# Mutating a minibinder against a hemerythrin-like protein

The target is a hemerythrin-like domain-containing protein from Actinomycetota.

Target sequence: MADQQRDVIEILSQDHREVEAMFRELEDLRGRTSEEDRARRKDLVDNVTIELVRHAVAEETQVYPAVKEKVSDEEAERAKREHAEAEKTMKQLERLDPEDPSFDQELETLMREIRGHVAEEEGVMFTHMREVFSQEELEKLGGRVDAVKKVAPTRPHPMTPNDATVRLAVGPAASLFDRLRDAVSGRGQNS

Starting binder, the first template: NEELLEQFLEQFIRFARVILKAAEEDDDDDDSPNSPRSRDQVREALEAALKWFVRLYFRFFRRRQ

The two are predicted to dock like this:
Amino acid sequence: MADQQRDVIEILSQDHREVEAMFRELEDLRGRTSEEDRARRKDLVDNVTIELVRHAVAEETQVYPAVKEKVSDEEAERAKREHAEAEKTMKQLERLDPEDPSFDQELETLMREIRGHVAEEEGVMFTHMREVFSQEELEKLGGRVDAVKKVAPTRPHPMTPNDATVRLAVGPAASLFDRLRDAVSGRGQNS
Amino acid sequence: NEELLEQFLEQFIRFARVILKAAEEDDDDDDSPNSPRSRDQVREALEAALKWFVRLYFRFFRRRQ
């Protein structure tokens, strides 16, 4: 078979399986306290966070706008609300010491929220998307999701500040960069 | 701290350029790149992306104080 662009539902469903696999491994680590088990748990929570952000950004920037326009405004808005619930739980996790019992409770909450969101997407939204979008349209959305995920942020890595400085100085993104810098630094917000 | 913030901004700008390029490609199929609808869609996409990238910023790009 020749290589083909995966459709968006195949891509998103695979993401759901990868997150679920990390959740099951986190559940297997419950109550384990060795240094090795604690290190693995931290690594899994970090990786789940990265994958959830990559996945959610792709959905909110590429998929949900198309669903709102062609499938259902209500389904797109529900999915965004489910994302907002998960993001709130992720904010709580950031505030907690990973060894705090409250961290485990919030992690369980996150897993329930994500699993419920996945069930709603796979059972309702993806079904309706296959009814409304042609296979070619689903493949075009898949290509857009792939492109976005490839450039989504990850962990900090060894620095190449010169690359960032050069790109920021050039092109139509300069004013966007100024607004982003203000928002991240806390200037000009909330007005 | 300045090095980590600069890294975060670099990663977001790289992402934003992909969103802008996608909007240009859609304008070949729909509206001009300067239309109010096209600018609204880009703004909404970048706002959504920033909200999620902040989760990575506070987890990975900012030192605990």

All structures and binding outcomes here come from computation, not measurement.

## The middle and end of binder helix 2

Mutant 1 carries E10→A, A48→T, W52→R and L56→M, and its predicted binding is weaker than the template's. Binder W52 lies against target V53, A56, V57, H83, E87 and M90 and hydrogen-bonds to target E60. Arginine forms salt bridges with target E60 and E87 but gives up most of the nonpolar contact, which may be a poor trade. Binder M56 also loses target T49 and P153, so the cost cannot be assigned to position 52 alone.

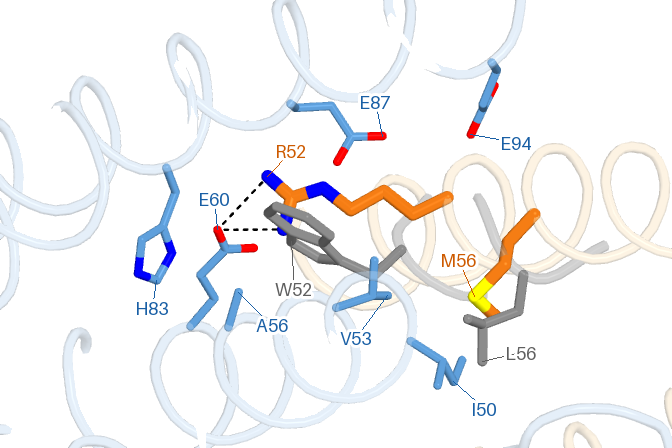
W52→R and L56→M, with old side chains gray, new ones orange, and target residues including I50, V53, E60 and E87 blue. In every panel, a dashed line is a polar contact in that particular model; a bond that most other predictions lack is treated as absent in the text.

Mutant 2 combines I13→T, L50→K, F58→Y and F60→A, and is inferior by the score. The binder's F60 ring covers target D46, I50, R155 and P156, whereas alanine holds none of them. Binder Y58 settles against target E94 as the pose shifts, but apparently does not make up for the uncovered patch.

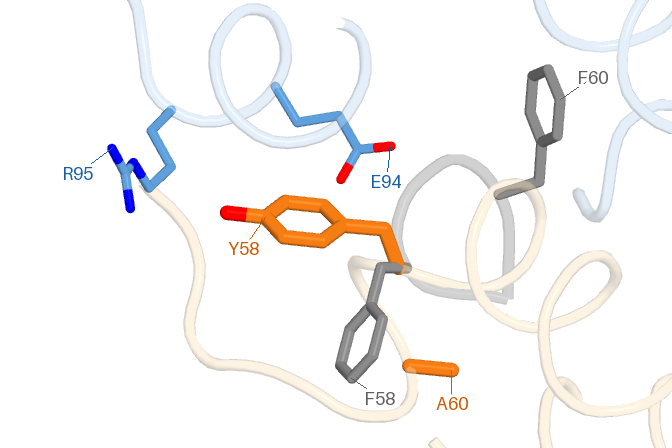
F60→A and F58→Y with target E94 and R95, the old binder laid onto the new pose.

With E10→R, I19→V, A48→G and F53→L in mutant 3, the modelled interaction gets much weaker. Binder F53 spans target V53, V57 and P153, while leucine reaches only the proline. The binder moves, and its R37 loses a salt bridge to target E69. Reduced nonpolar contact could contribute, as could glycine's tendency to loosen a helix.

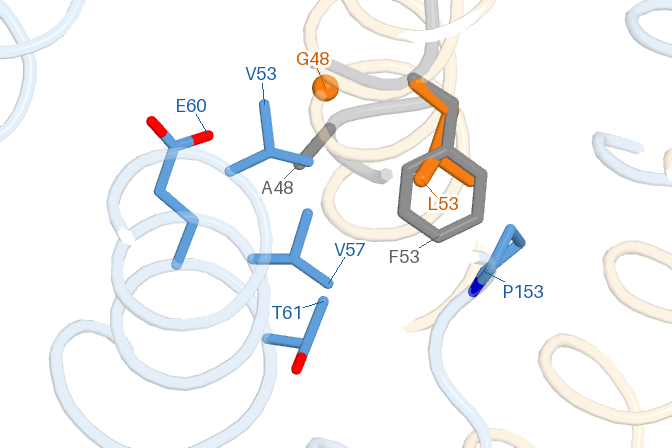
F53→L and A48→G beside target V53, V57, E60, T61 and P153.

## Binder helix 1 and the basic residues of helix 2

Mutant 4 introduces L9→Q, R17→E, I19→E and R55→K. Predicted binding is far weaker. In the template, binder L9 rests on target F177, and binder R55 pairs with target E87 and E94. The mutant cannot be placed reliably, so its contacts are unknown, though replacing hydrophobic side chains with polar ones may disturb either the interface or the binder's fold.

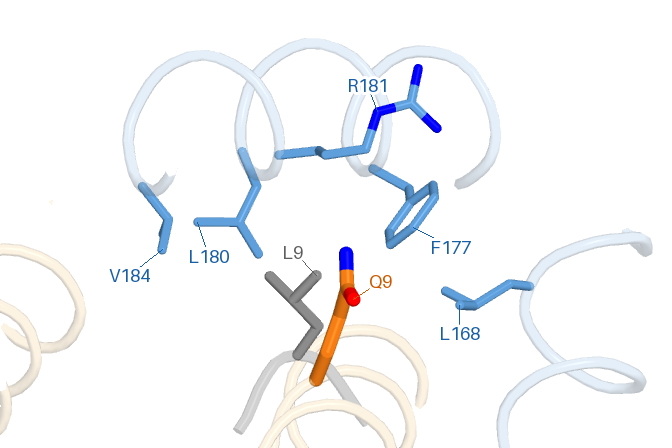
L9→Q near target F177, L180 and R181, the mutant laid onto the template's pose.

Mutant 5, with L5→E, E6→F, V18→G and R59→K, is far inferior by the score. Lysine preserves the salt bridge to target D46, which suggests that the trouble lies in helix 1. There, glycine removes the contact between position 18 and target V151, and in the shifted pose binder Q7 loses its hydrogen bond to the backbone of target H157.

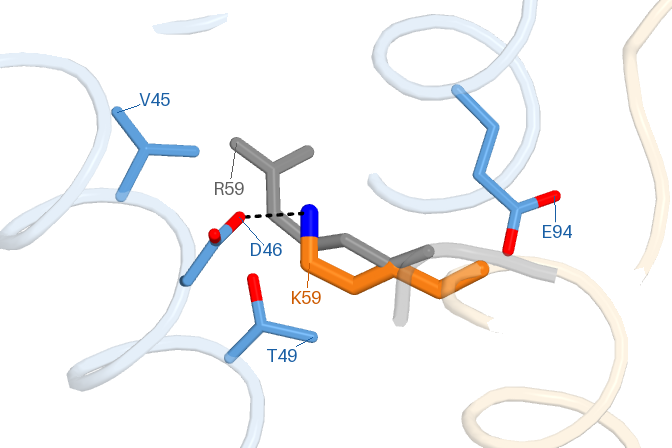
R59→K among target V45, D46, T49 and E94.

Mutant 6 brings E6→R, Q11→R, K51→R and R59→F. Predicted binding is stronger, and this becomes the template. Binder R11 trades glutamine's hydrogen bond to the backbone of target T154 for bonds to the backbone of target K150 and A152, despite approaching the like charge of target R54. Position 51, previously only grazing target E87, now forms a salt bridge with target E60. Binder F59 gives up the salt bridge to target D46 but lies across target V45, D46, T49 and E94, while binder R6 finds no lasting partner. Any of the new contacts could contribute to the gain.

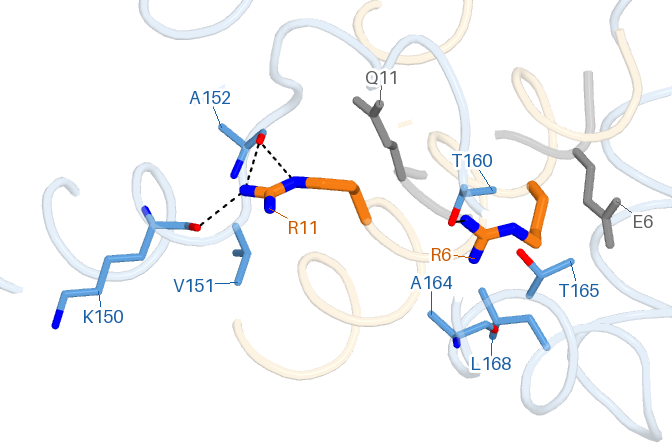
Q11→R and E6→R, with target residues including K150, V151 and A152.

## Around target V53 and P153

In mutant 7, F12→I, F53→Y, L56→D and F60→I make the modelled interaction much weaker. No dependable pose emerges. The template's L56 sits among target T49, I50, V53 and P153, and burying an aspartate in that largely nonpolar site is probably costly. The neighbouring binder rings at 53 and 60 change too, and may share responsibility.

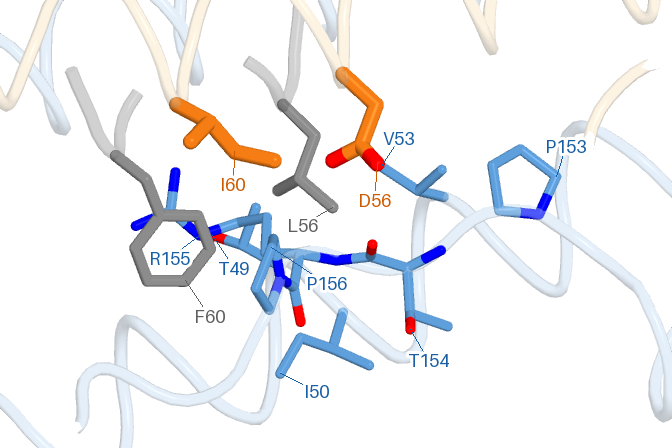
L56→D and F60→I with target T49, I50, V53 and the P153 to P156 loop.

Mutant 8 contains D29→Q, L50→R, L56→A and F58→W. Predicted binding is about the same, and the template stays. Alanine retains target V53 and P153 while letting go of T49 and I50, and binder R50 gains contact with target R181. Either leucine's full bulk is dispensable or the other mutations compensate.

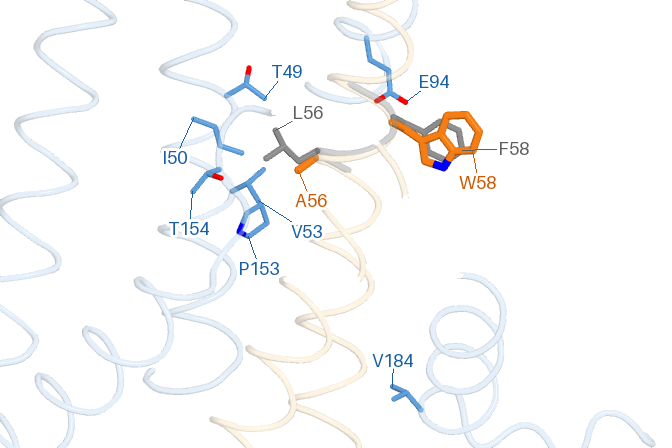
L56→A and F58→W, with target residues including I50, V53, E94 and P153.

Mutant 9 changes only R55→W and is far inferior by the score. Tryptophan keeps contact with target M90 and K91 and adds T49 and V53, but the salt bridges from this position to target E87 and E94 disappear and the pose shifts. Binder R51 picks up target E87 without rescuing the result. The acidic patch seems to need a positive charge at 55 more than extra nonpolar surface.

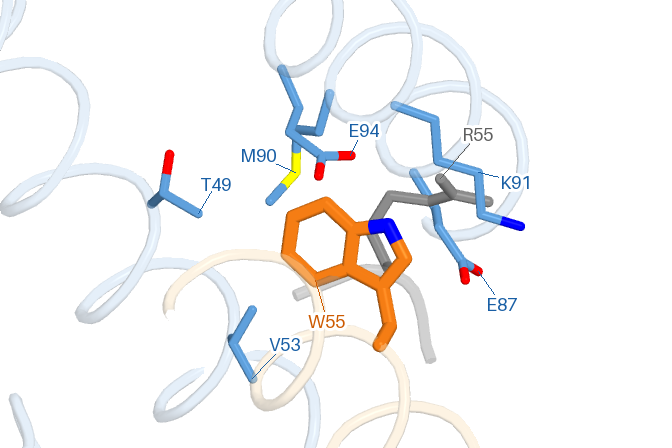
R55→W among target T49, V53, E87, M90, K91 and E94.

## Along binder helix 1

E10→N, alone in mutant 10, leaves the modelled interaction essentially unchanged and is not carried forward. Neither side chain engages the target consistently, which probably explains the indifference. Binder L5 loses target F177 at no evident cost.

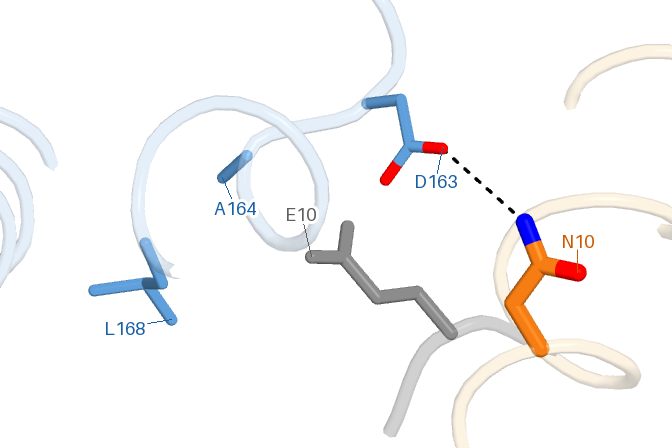
E10→N with target D163, A164 and L168.

Mutant 11 carries Q7→Y, F8→Y, E10→L and R51→L, and predicted binding is much weaker. Its placement is too uncertain to show new contacts. In the template, binder Q7 hydrogen-bonds to the backbone of target H157, binder F8 leans on target P156, and binder R51 pairs with target E60. Leucine cannot supply that salt bridge, and the tyrosines may fit the target loop poorly.

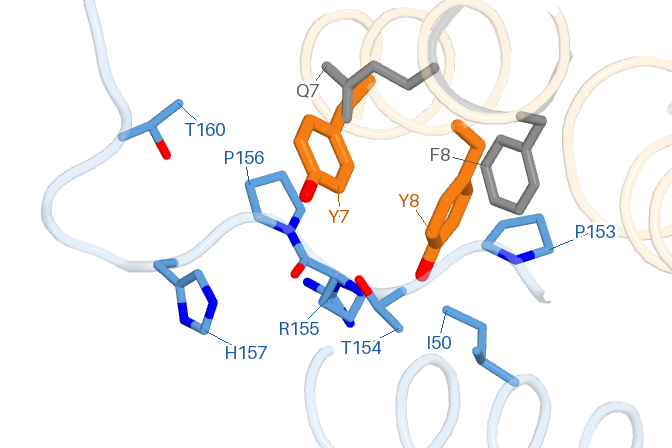
Q7→Y and F8→Y beside the target loop from P153 to H157.

Mutant 12 makes the single mutation A22→M. It is superior by the score and becomes the template. Alanine has no lasting contact here, whereas methionine reaches target R144 and V148. Its long, flexible side chain plausibly covers the valine and the nonpolar stem of the arginine. Some contacts elsewhere rearrange, but the gain traces to this mutation.

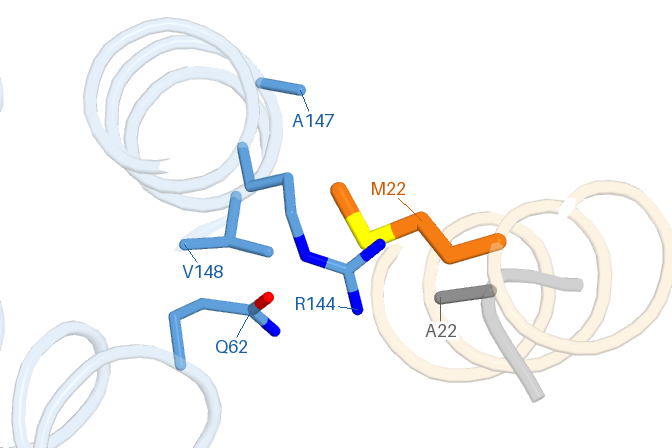
A22→M with target Q62, R144, A147 and V148.

## The target stretch from V151 to H157 and its neighbours

With L56→M alone in mutant 13, the modelled interaction gets weaker. Methionine keeps target I50, V53, P153 and T154 but loses T49. Alanine also loses that contact in mutant 8 without a net penalty, so the contacts do not fully explain the result. The longer side chain may simply fit this space less comfortably.

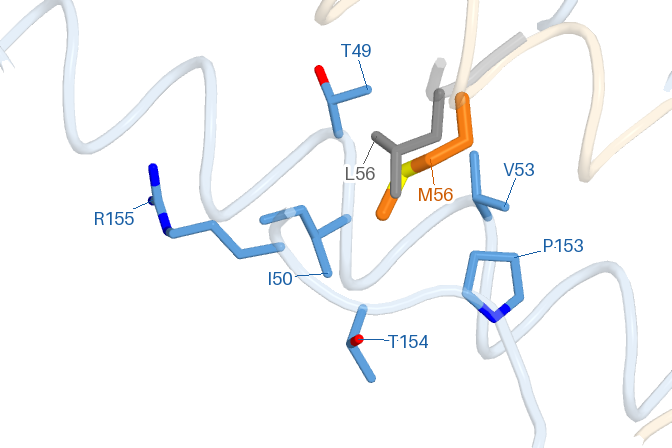
L56→M among target T49, I50, V53, P153, T154 and R155.

Mutant 14 reverses a charge with R14→E and is level with the template by the score, so arginine stays. Both side chains lie against target V151, although the pose shifts. That contact probably depends on their hydrocarbon stems more than their charged tips.

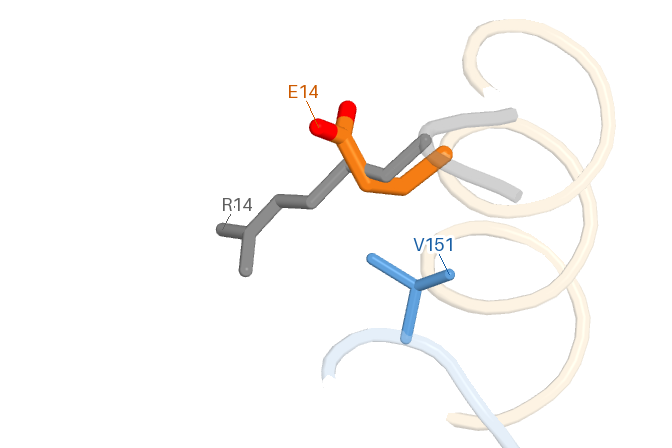
R14→E beside target V151.

Mutant 15 combines A45→L, L56→F, R63→V and R64→E, and its predicted binding is far weaker. Position 45 still meets target T61, but phenylalanine at 56 loses target T49 and V53 as the binder moves, perhaps because the ring is too bulky. Binder R63's salt bridge to target D46 and binder R64's contact with target M159 also vanish, leaving several possible causes.

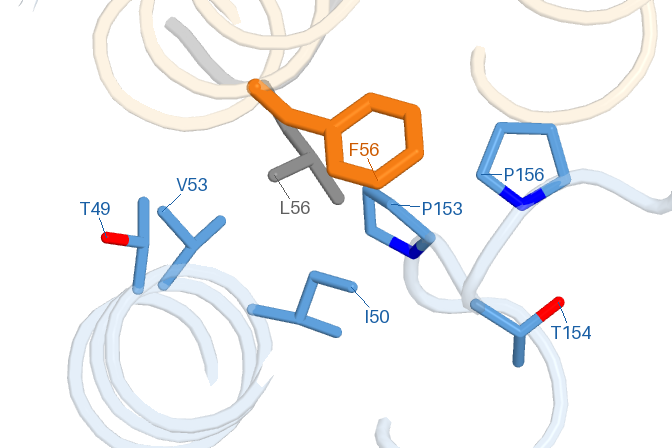
L56→F with target T49, I50, V53, P153, T154 and P156.

In mutant 16, E2→D, Q7→K, V18→M and A45→F make the modelled interaction much weaker. Binder M18 adds target A147 and V148, and binder F45 adds target P65. However, position 2 loses target V170, lysine at 7 loses the backbone hydrogen bond to target H157, and binder M22 slips off target V148 in the shifted pose. The larger side chains may displace more useful contacts than they add.

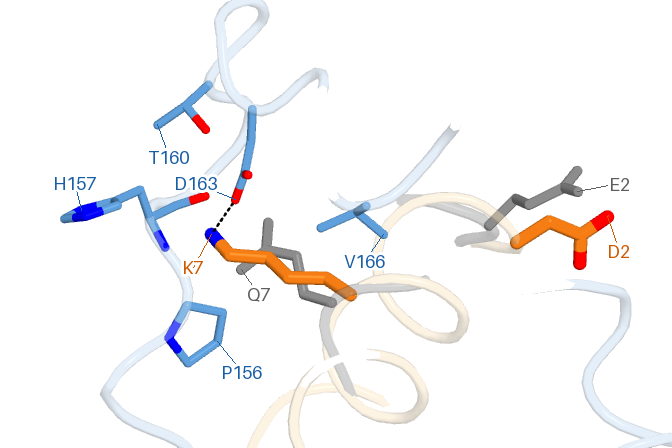
Q7→K and E2→D with target P156, H157, T160, D163 and V166, the old binder laid onto the new pose.

## The whole interface

The best design is mutant 12, which carries E6→R, Q11→R, A22→M, K51→R and R59→F relative to the start. Its predicted binding is far stronger than the starting binder's, and its interface is modelled with confidence.

Final binder: NEELLRQFLERFIRFARVILKMAEEDDDDDDSPNSPRSRDQVREALEAALRWFVRLYFFFFRRRQ

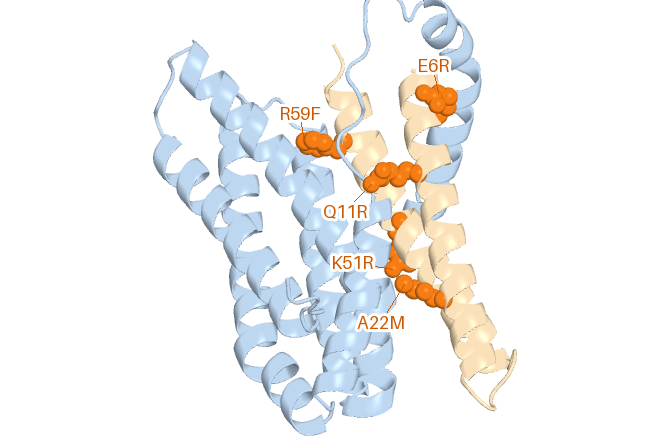
The final complex, with the target pale blue, the binder pale orange and side chains that differ from the start as orange spheres.

On binder helix 2, the predictions favor a nonpolar face bordered by positive charge. W52, F53, L56, F59 and F60 cover the target surface from V45 to V57 and the adjoining loop around P153. Binder R51 pairs with target E60, and binder R55 with target E87 and E94. Single mutations support arginine over tryptophan at 55 and leucine over methionine at 56, while the case for the aromatic residues rests on combined mutations.

On binder helix 1, they favor Q7 and R11 donating hydrogen bonds to the target loop's backbone, with nonpolar F15, V18 and M22 against the patch around target V148 and V151. Of these, only M22 has its benefit isolated. Binder positions 10 and 14 tolerate the polar replacements tried alone.

The predictions argue against removing the charge at binder position 55. Less directly, they disfavor an acidic or aromatic residue at 56, giving up the rings at 52, 53 or 60, replacing Q7, and putting glycine into either helix.